# Residue replacements in a nanobody designed against ArlR

Target, the bacterial response regulator ArlR: MKKILLIEDERNLHKVLNDYLQGEEIEIISAFDGEEGIKKAKELKPDVVILDLVLPKIQGMDVLRELKKDEVTKHIPIIIFTNLHDFNAIQESVECGVNCYLLKSDYKIEDLLKRVKQVIK

Starting nanobody, numbered sequentially along the chain: QVQLVETGGGLVQTGGSLRLSCKASGRTLINGNMGWFRQAPGKERDFVAKILWIIGRTTYADSVKGRFTISRDNASNMVYLLMNNLKPEDTAVYYCAANKGVLVPGVGEEDFDYWGQGTQVTVSS

Predicted structure:
Amino acid sequence: MKKILLIEDERNLHKVLNDYLQGEEIEIISAFDGEEGIKKAKELKPDVVILDLVLPKIQGMDVLRELKKDEVTKHIPIIIFTNLHDFNAIQESVECGVNCYLLKSDYKIEDLLKRVKQVIK
Amino acid sequence: QVQLVETGGGLVQTGGSLRLSCKASGRTLINGNMGWFRQAPGKERDFVAKILWIIGRTTYADSVKGRFTISRDNASNMVYLLMNNLKPEDTAVYYCAANKGVLVPGVGEEDFDYWGQGTQVTVSS
């Protein structure tokens, strides 16, 4: 059973992804803010993290930095999925070692899941 | 929606140089990747080079490293492949490719969403 940690404050995205993955051997672990996201990444050691950079409590870039520096989580692939279209955010994300930086405006859920499955095979 | 048009192919002698161009139209790919693949007769389409558009990071296949240079022009939505010191084994149809989003690892055909029709490069002995 592959595990996806979704760190995203918009609850509808969690529901949509769960619906698309029904019947697959893939589980969504939900975190609705950055603090919860970091905790769950360390405790549950998912196969991939989908991270929105715009989050309450701990900002998404700080979540990314924490996950990539911690020995427990630094090797977990990270896909950024966000509305934040910013050169500096993209550049820093790539320098931190994310697998993908995807804009919600450009990607349908099917396209996101295609990239997720490529990452966790 | 996205169209990729390659130009600059042709016949060149061994040791020569060519510059391929790819014009992207339809929508901006500012936050994506563009690259080049090639297909020799009877062979699979092989990765040549890619550039992460927004940050300018480049990746090359080992067989072309040091001889080929990929570059971009943001203002014109153009990607170039400068090919120096060409060899007969570089003979192929060269394809421009693109995707949406920054895909940092990915050098496979399956990692690219859009493809041009290709331009022939023939390197004579």
């Amino acid at each position: 059973m592959k595990k996806i940690l979704l760190i995203e404050d918009e609850r509808n995205l969690h529901k949509v992804l769960n619906d698309y993955l029904q019947g697959e051997e893939i589980e969504i672990i939900s975190a609705f803010d950055g603090e919860e996201g970091i905790k769950k990444a360390k405790e549950l050691k998912p196969d991939v993290v989908i991270l929105d950079l715009v989050l309450p409590k701990i900002q998404g870039m700080d979540v990314l930095r924490e996950l990539k520096k911690d020995e427990v989580t630094k090797h977990i692939p990270i896909i950024i999925f966000t509305n934040l279209h910013d050169f500096n955010a993209i550049q820093e994300s790539v320098e931190c070692g994310v697998n993908c930086y995807l804009l919600k405006s450009d990607y349908k859920i099917e396209d996101l899941l295609k990239r997720v499955k490529q990452v966790i095979k | 929606q996205v169209q990729l048009v390659e130009t600059g192919g042709g016949l060149v002698q061994t040791g020569g140089s060519l510059r391929l161009s790819c014009k992207a139209s339809g929508r901006t790919l500012i936050n994506g990747n563009m690259g080049w693949f090639r297909q020799a007769p009877g062979k699979e389409r092989d990765f040549v080079a890619k550039i992460l558009w927004i940050i300018g990071r480049t990746t090359y296949a080992d067989s072309v490293k040091g001889r080929f240079t990929i570059s971009r022009d943001n203002a014109s939505n153009m990607v170039y492949l400068l090919m120096n010191n060409l060899k007969p084994e570089d003979t192929a149809v060269y394809y421009c490719a693109a995707n949406k989003g920054v895909l940092v690892p990915g050098v496979g055909e399956e990692d690219f969403d859009y493809w041009g029709q290709g331009t022939q490069v023939t390197v004579s002995s």

All structures were modeled, and every binding effect is a prediction drawn from them rather than a measurement.

Round 1. With Gly101 to Asp and Leu103 to Ala in CDR3, the variant was predicted to bind far more weakly than the starting design. No reliable pose emerged. Gly101 had grazed target Tyr101, Leu102 and Tyr107, while Leu103 had packed against target Cys100 and Arg115. Either crowding by aspartate or lost nonpolar bulk could have been responsible.

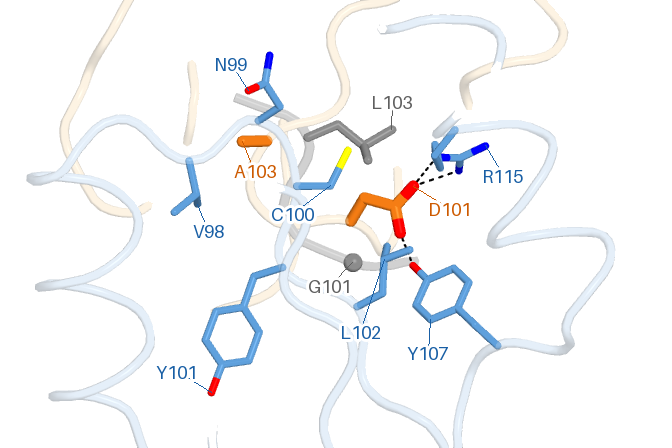
Gly101 to Asp and Leu103 to Ala near target Cys100, Tyr107 and Arg115, with old side chains gray, new ones orange and target residues blue. These views use one predicted model apiece and draw its polar contacts as dashes; the text goes by what most predictions agree on, which may be fewer bonds.

Round 2. Ile54 to Val in CDR2, with Asp113 to Ser in CDR3, seemed neutral for predicted binding. Valine retained the packing against target Phe87 and Ile90, but serine gave up salt bridges to target Lys114 and Arg115. Binder Lys100 also lost contacts, while new hydrogen bonds to target His85 and Tyr107 may have compensated. The starting sequence remained the working design.

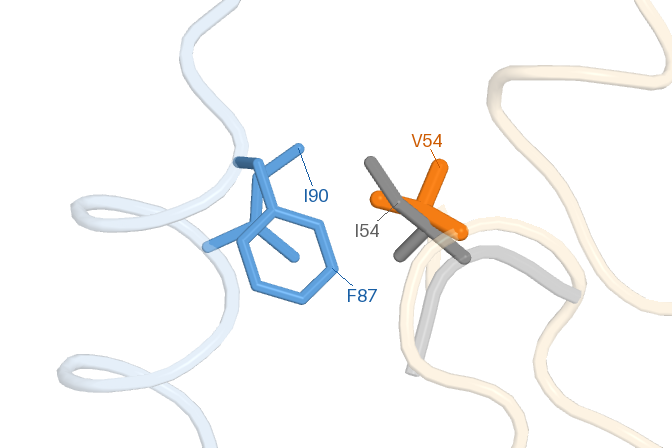
Ile54 to Val beside target Phe87 and Ile90.

Round 3. According to the model, Gly101 to Ala decreased binding, and it was not kept. Alanine packed against target Tyr107 and formed a backbone hydrogen bond with it. However, binder Val104 lost its packing on target Val94 and its backbone pairing with target Asn99, and binder Leu103 left target Arg115. Even a methyl group apparently disturbed the seating of CDR3.

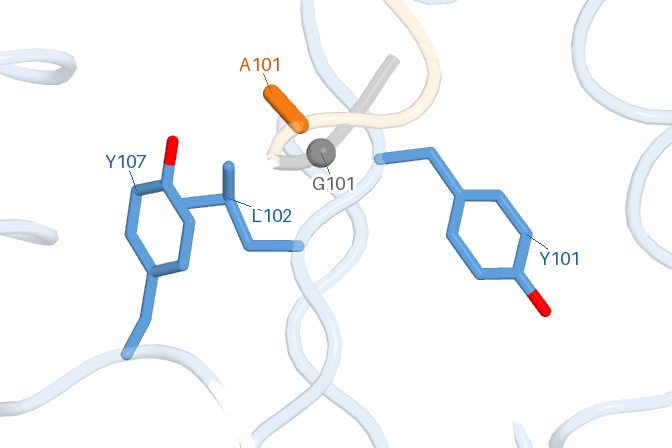
Gly101 to Ala beside target Tyr101, Leu102 and Tyr107.

Round 4. Predicted binding after Arg27 to Asn and Ile30 to Ser, both in CDR1, was weaker, and the pair was dropped. The short, neutral asparagine could not maintain arginine's salt bridge to target Asp106. Position 30 only brushed target His85 before and after, making the lost charge pair the likelier cause.

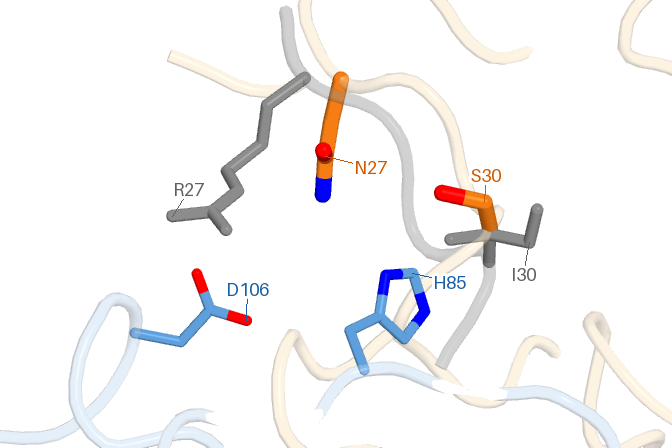
Arg27 to Asn and Ile30 to Ser near target His85 and Asp106.

Round 5. Asn31 to Tyr in CDR1, with Val102 to Ile and Pro105 to Asn in CDR3, was a predicted improvement and became the working design. Tyrosine traded a hydrogen bond to target Asp106 for one to target His85. Its larger ring kept the contact with target Leu103 and added packing on target His85 and Ile90. Binder Ile102 preserved the backbone pairing and packing with target Tyr101, whereas binder Asn105 largely gave up proline's contact with target Asn99. The ring's wider coverage plausibly helped, although it was not tested alone.

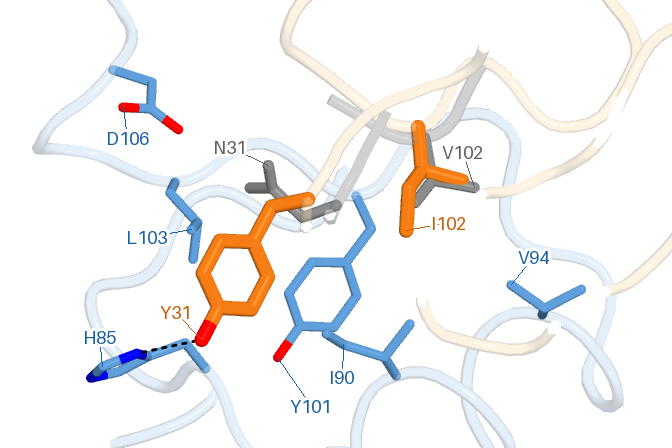
Asn31 to Tyr and Val102 to Ile near target His85, Ile90, Tyr101 and Leu103.

Round 6. With Arg57 to Thr in CDR2, plus Lys100 to Arg and Ile102 to Val in CDR3, the modeled interface bound worse than that of the working design, which was retained. Threonine lost a marginal contact with target Val94, and valine kept the contacts with target Tyr101. Arg100 still packed on target Asp106 but lacked lysine's hydrogen bond to that residue's backbone, its packing on target Tyr107 and its salt bridge to target Asp111. Positive charge alone appeared insufficient there.

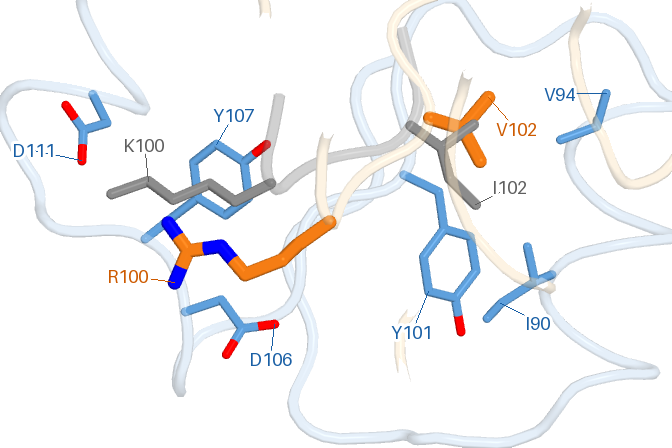
Lys100 to Arg and Ile102 to Val near target Tyr101, Asp106, Tyr107 and Asp111.

Round 7. The variant carrying Ile55 to Trp in CDR2, Gly101 to Val and Val104 to Trp was predicted to bind much more weakly and was discarded. It had no dependable pose. Ile55 had rested on target Phe87, Gln91 and Val94, and Val104 on target Val94, Val98 and Asn99. All three replacements added bulk, suggesting overcrowding.

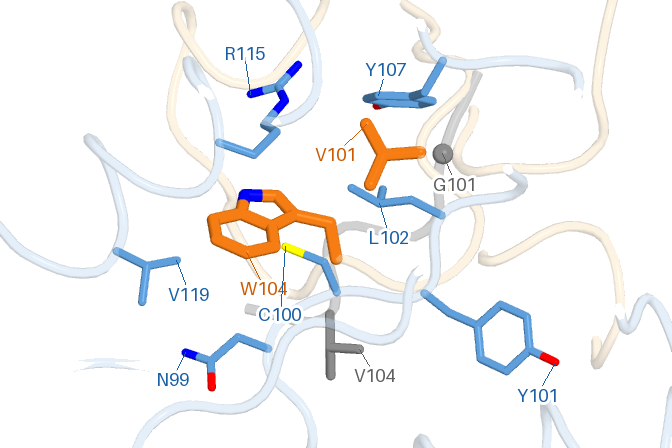
Gly101 to Val and Val104 to Trp, overlaid on the earlier design's pose, near target Asn99, Tyr101 and Tyr107.

Round 8. Ile102 to Arg with Asp111 to Ala, both in CDR3, seemed to hurt predicted binding severely, and neither was adopted. The complex could not be modeled with confidence. The pair put a charge where isoleucine had packed on target Tyr101 and removed the carboxylate paired with target Arg115. Either could have been costly.

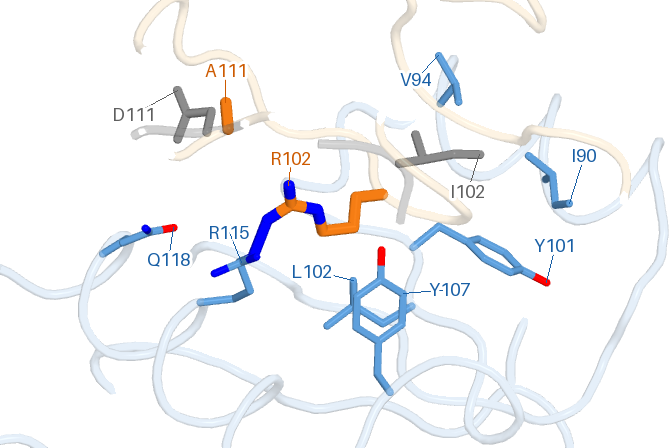
Ile102 to Arg and Asp111 to Ala near target Tyr101 and Arg115.

Round 9. In the model, Leu52 to Tyr and Arg57 to Tyr in CDR2, with Leu103 to Gln, sharply decreased binding, so the working design stood. The pose was again uncertain. Leu52 had packed on target Val94, and Arg57 had skimmed it. Two rings may have crowded that spot, and polar glutamine may have been a poor substitute for leucine against target Cys100 and Arg115.

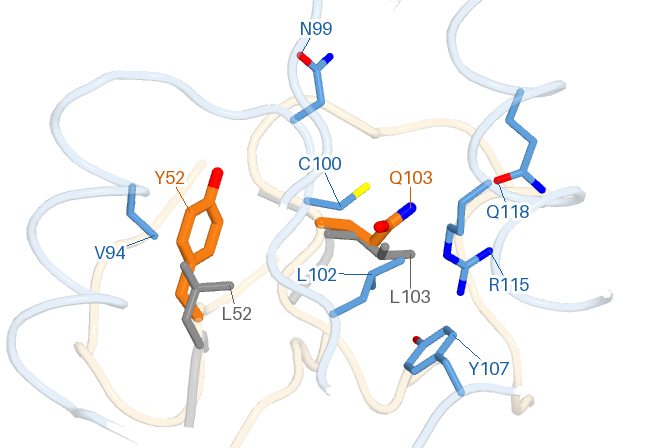
Leu52 to Tyr and Leu103 to Gln near target Val94, Cys100 and Arg115.

Round 10. Computed binding after Gly101 to Glu, Ile102 to Phe and Asn105 to Ser was far weaker, and the set was rejected. No credible pose was available to explain the result. Asn105 had hardly engaged target Asn99, so suspicion fell on the two larger side chains introduced beside target Tyr101.

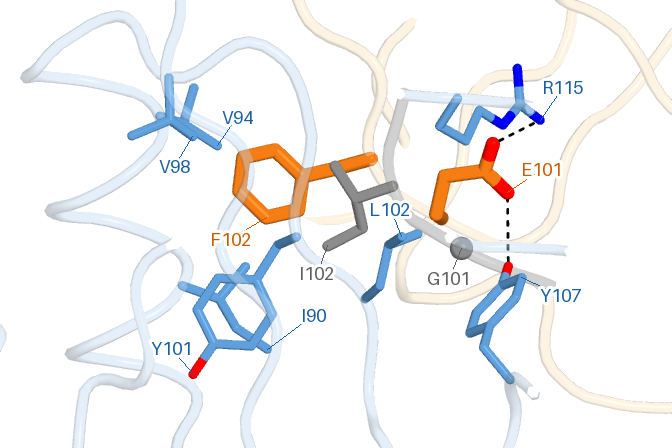
Gly101 to Glu and Ile102 to Phe near target Tyr101, Leu102 and Tyr107.

Round 11. Gly101 to Ile was a large predicted setback and was not carried forward. Isoleucine packed on target Cys100, Leu102, Tyr107 and Arg115 and made a backbone hydrogen bond to Tyr107. As in round 3, however, binder Val104 lost target Val94. The added contacts probably did not offset strain in a loop that relied on glycine's small size or flexibility.

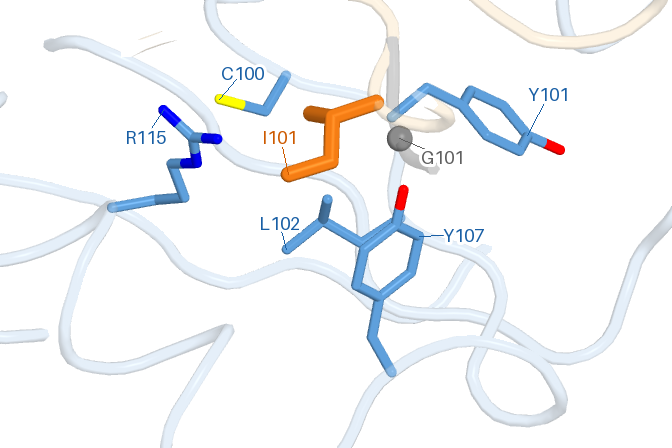
Gly101 to Ile among target Cys100, Leu102, Tyr107 and Arg115.

Round 12. With Tyr31 to Arg, plus Glu110 to Met and Asp111 to Gly in CDR3, the modeled interface bound far worse, and all three were set aside. Arginine gained a salt bridge to target Asp106 but abandoned target His85 and Ile90. Met110 and Gly111 formed backbone hydrogen bonds with target Gln118 and Arg115, respectively, but binder position 111 lost its salt bridge to Arg115. The new bonds apparently could not replace the ring and the acidic side chains.

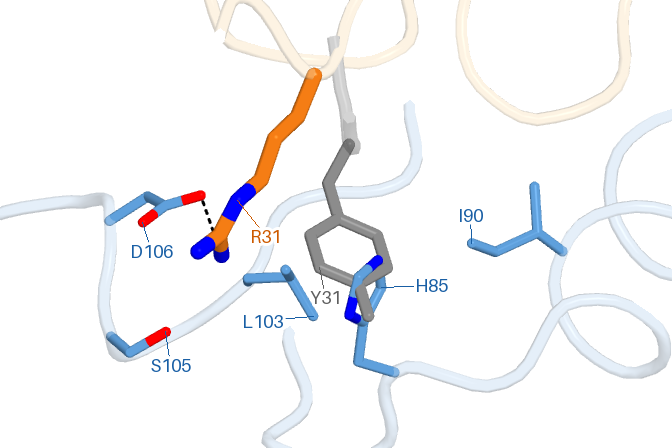
Tyr31 to Arg near target His85, Ile90, Leu103 and Asp106.

Round 13. The Leu103 to Ile variant was predicted to bind more tightly and became the working design. Isoleucine packed on target Cys100 and Arg115 as leucine had, and binder Glu110 gained a backbone hydrogen bond to Arg115. Branching nearer the backbone may have suited the extended loop, although the contacts explained the gain only partly.

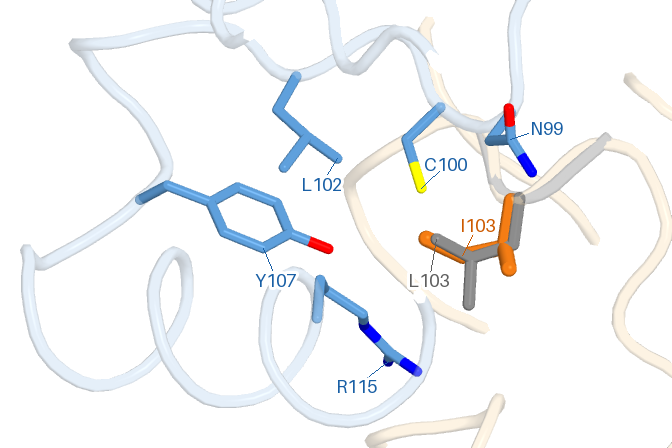
Leu103 to Ile beside target Cys100 and Arg115.

Round 14. Ile54 to Met with Ile55 to Lys seemed to hurt predicted binding badly, and the working design was unchanged. Methionine kept target Phe87 but lost target Ile90. Lysine merely grazed target Gln91, where isoleucine had covered target Phe87, Gln91 and Val94. This largely nonpolar helical face probably offered little to a charged side chain.

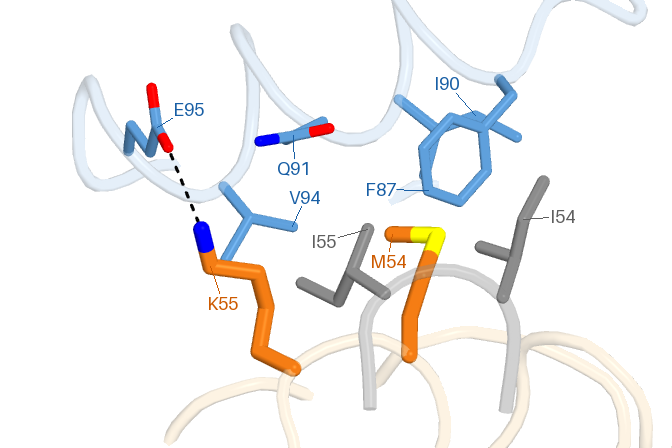
Ile54 to Met and Ile55 to Lys near target Phe87, Ile90, Gln91 and Val94.

Round 15. According to the model, Leu52 to Ile with Ile55 to Leu increased binding, and both were kept. Position 52 lost its contact with target Val94, but Leu55 added target Ile90 while retaining target Phe87, Gln91 and Val94. Leucine's more distant branch may have covered the helix better, though the two effects were not separated.

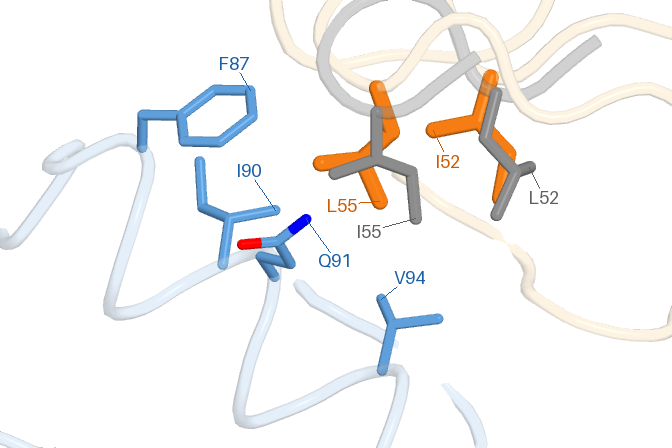
Leu52 to Ile and Ile55 to Leu near target Phe87, Ile90, Gln91 and Val94.

The best design overall carried Asn31 to Tyr, Leu52 to Ile, Ile55 to Leu, Val102 to Ile, Leu103 to Ile and Pro105 to Asn. Its interface was modeled with confidence, and it was predicted to bind far better than the starting design.

Final sequence: QVQLVETGGGLVQTGGSLRLSCKASGRTLIYGNMGWFRQAPGKERDFVAKIIWILGRTTYADSVKGRFTISRDNASNMVYLLMNNLKPEDTAVYYCAANKGIIVNGVGEEDFDYWGQGTQVTVSS

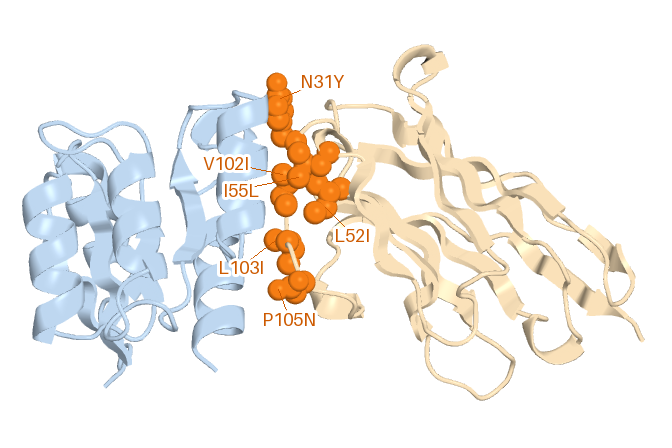
The whole final complex, with the target pale blue, the binder pale orange and side chains that differ from the start as orange spheres.

The predictions favored a nonpolar center with complementary charges around it. Branched aliphatic residues at binder positions 54 and 55 covered the target helix from Phe87 to Val94, and binder Tyr31 packed on target His85, Ile90 and Leu103. In CDR3, Ile102 and Val104 paired through their backbones with target Tyr101 and Asn99, while binder Ile103 lay against target Cys100 and Arg115. At the edges, binder Arg27 and Lys100 engaged target Asp106, and binder Asp111 and Asp113 met the basic patch of target Lys114 and Arg115, although Asp113 appeared dispensable in one combination.

The clearest thing to avoid was a side chain at binder position 101, where every variant lacking glycine fared worse in the model. With less certainty, because the replacements came in groups, the predictions also disfavored large aromatic or charged residues at binder positions 55 and 102, a bulky residue at 104, small or polar residues at 103, and loss of the salt bridges made by binder Arg27, Lys100 and Asp111.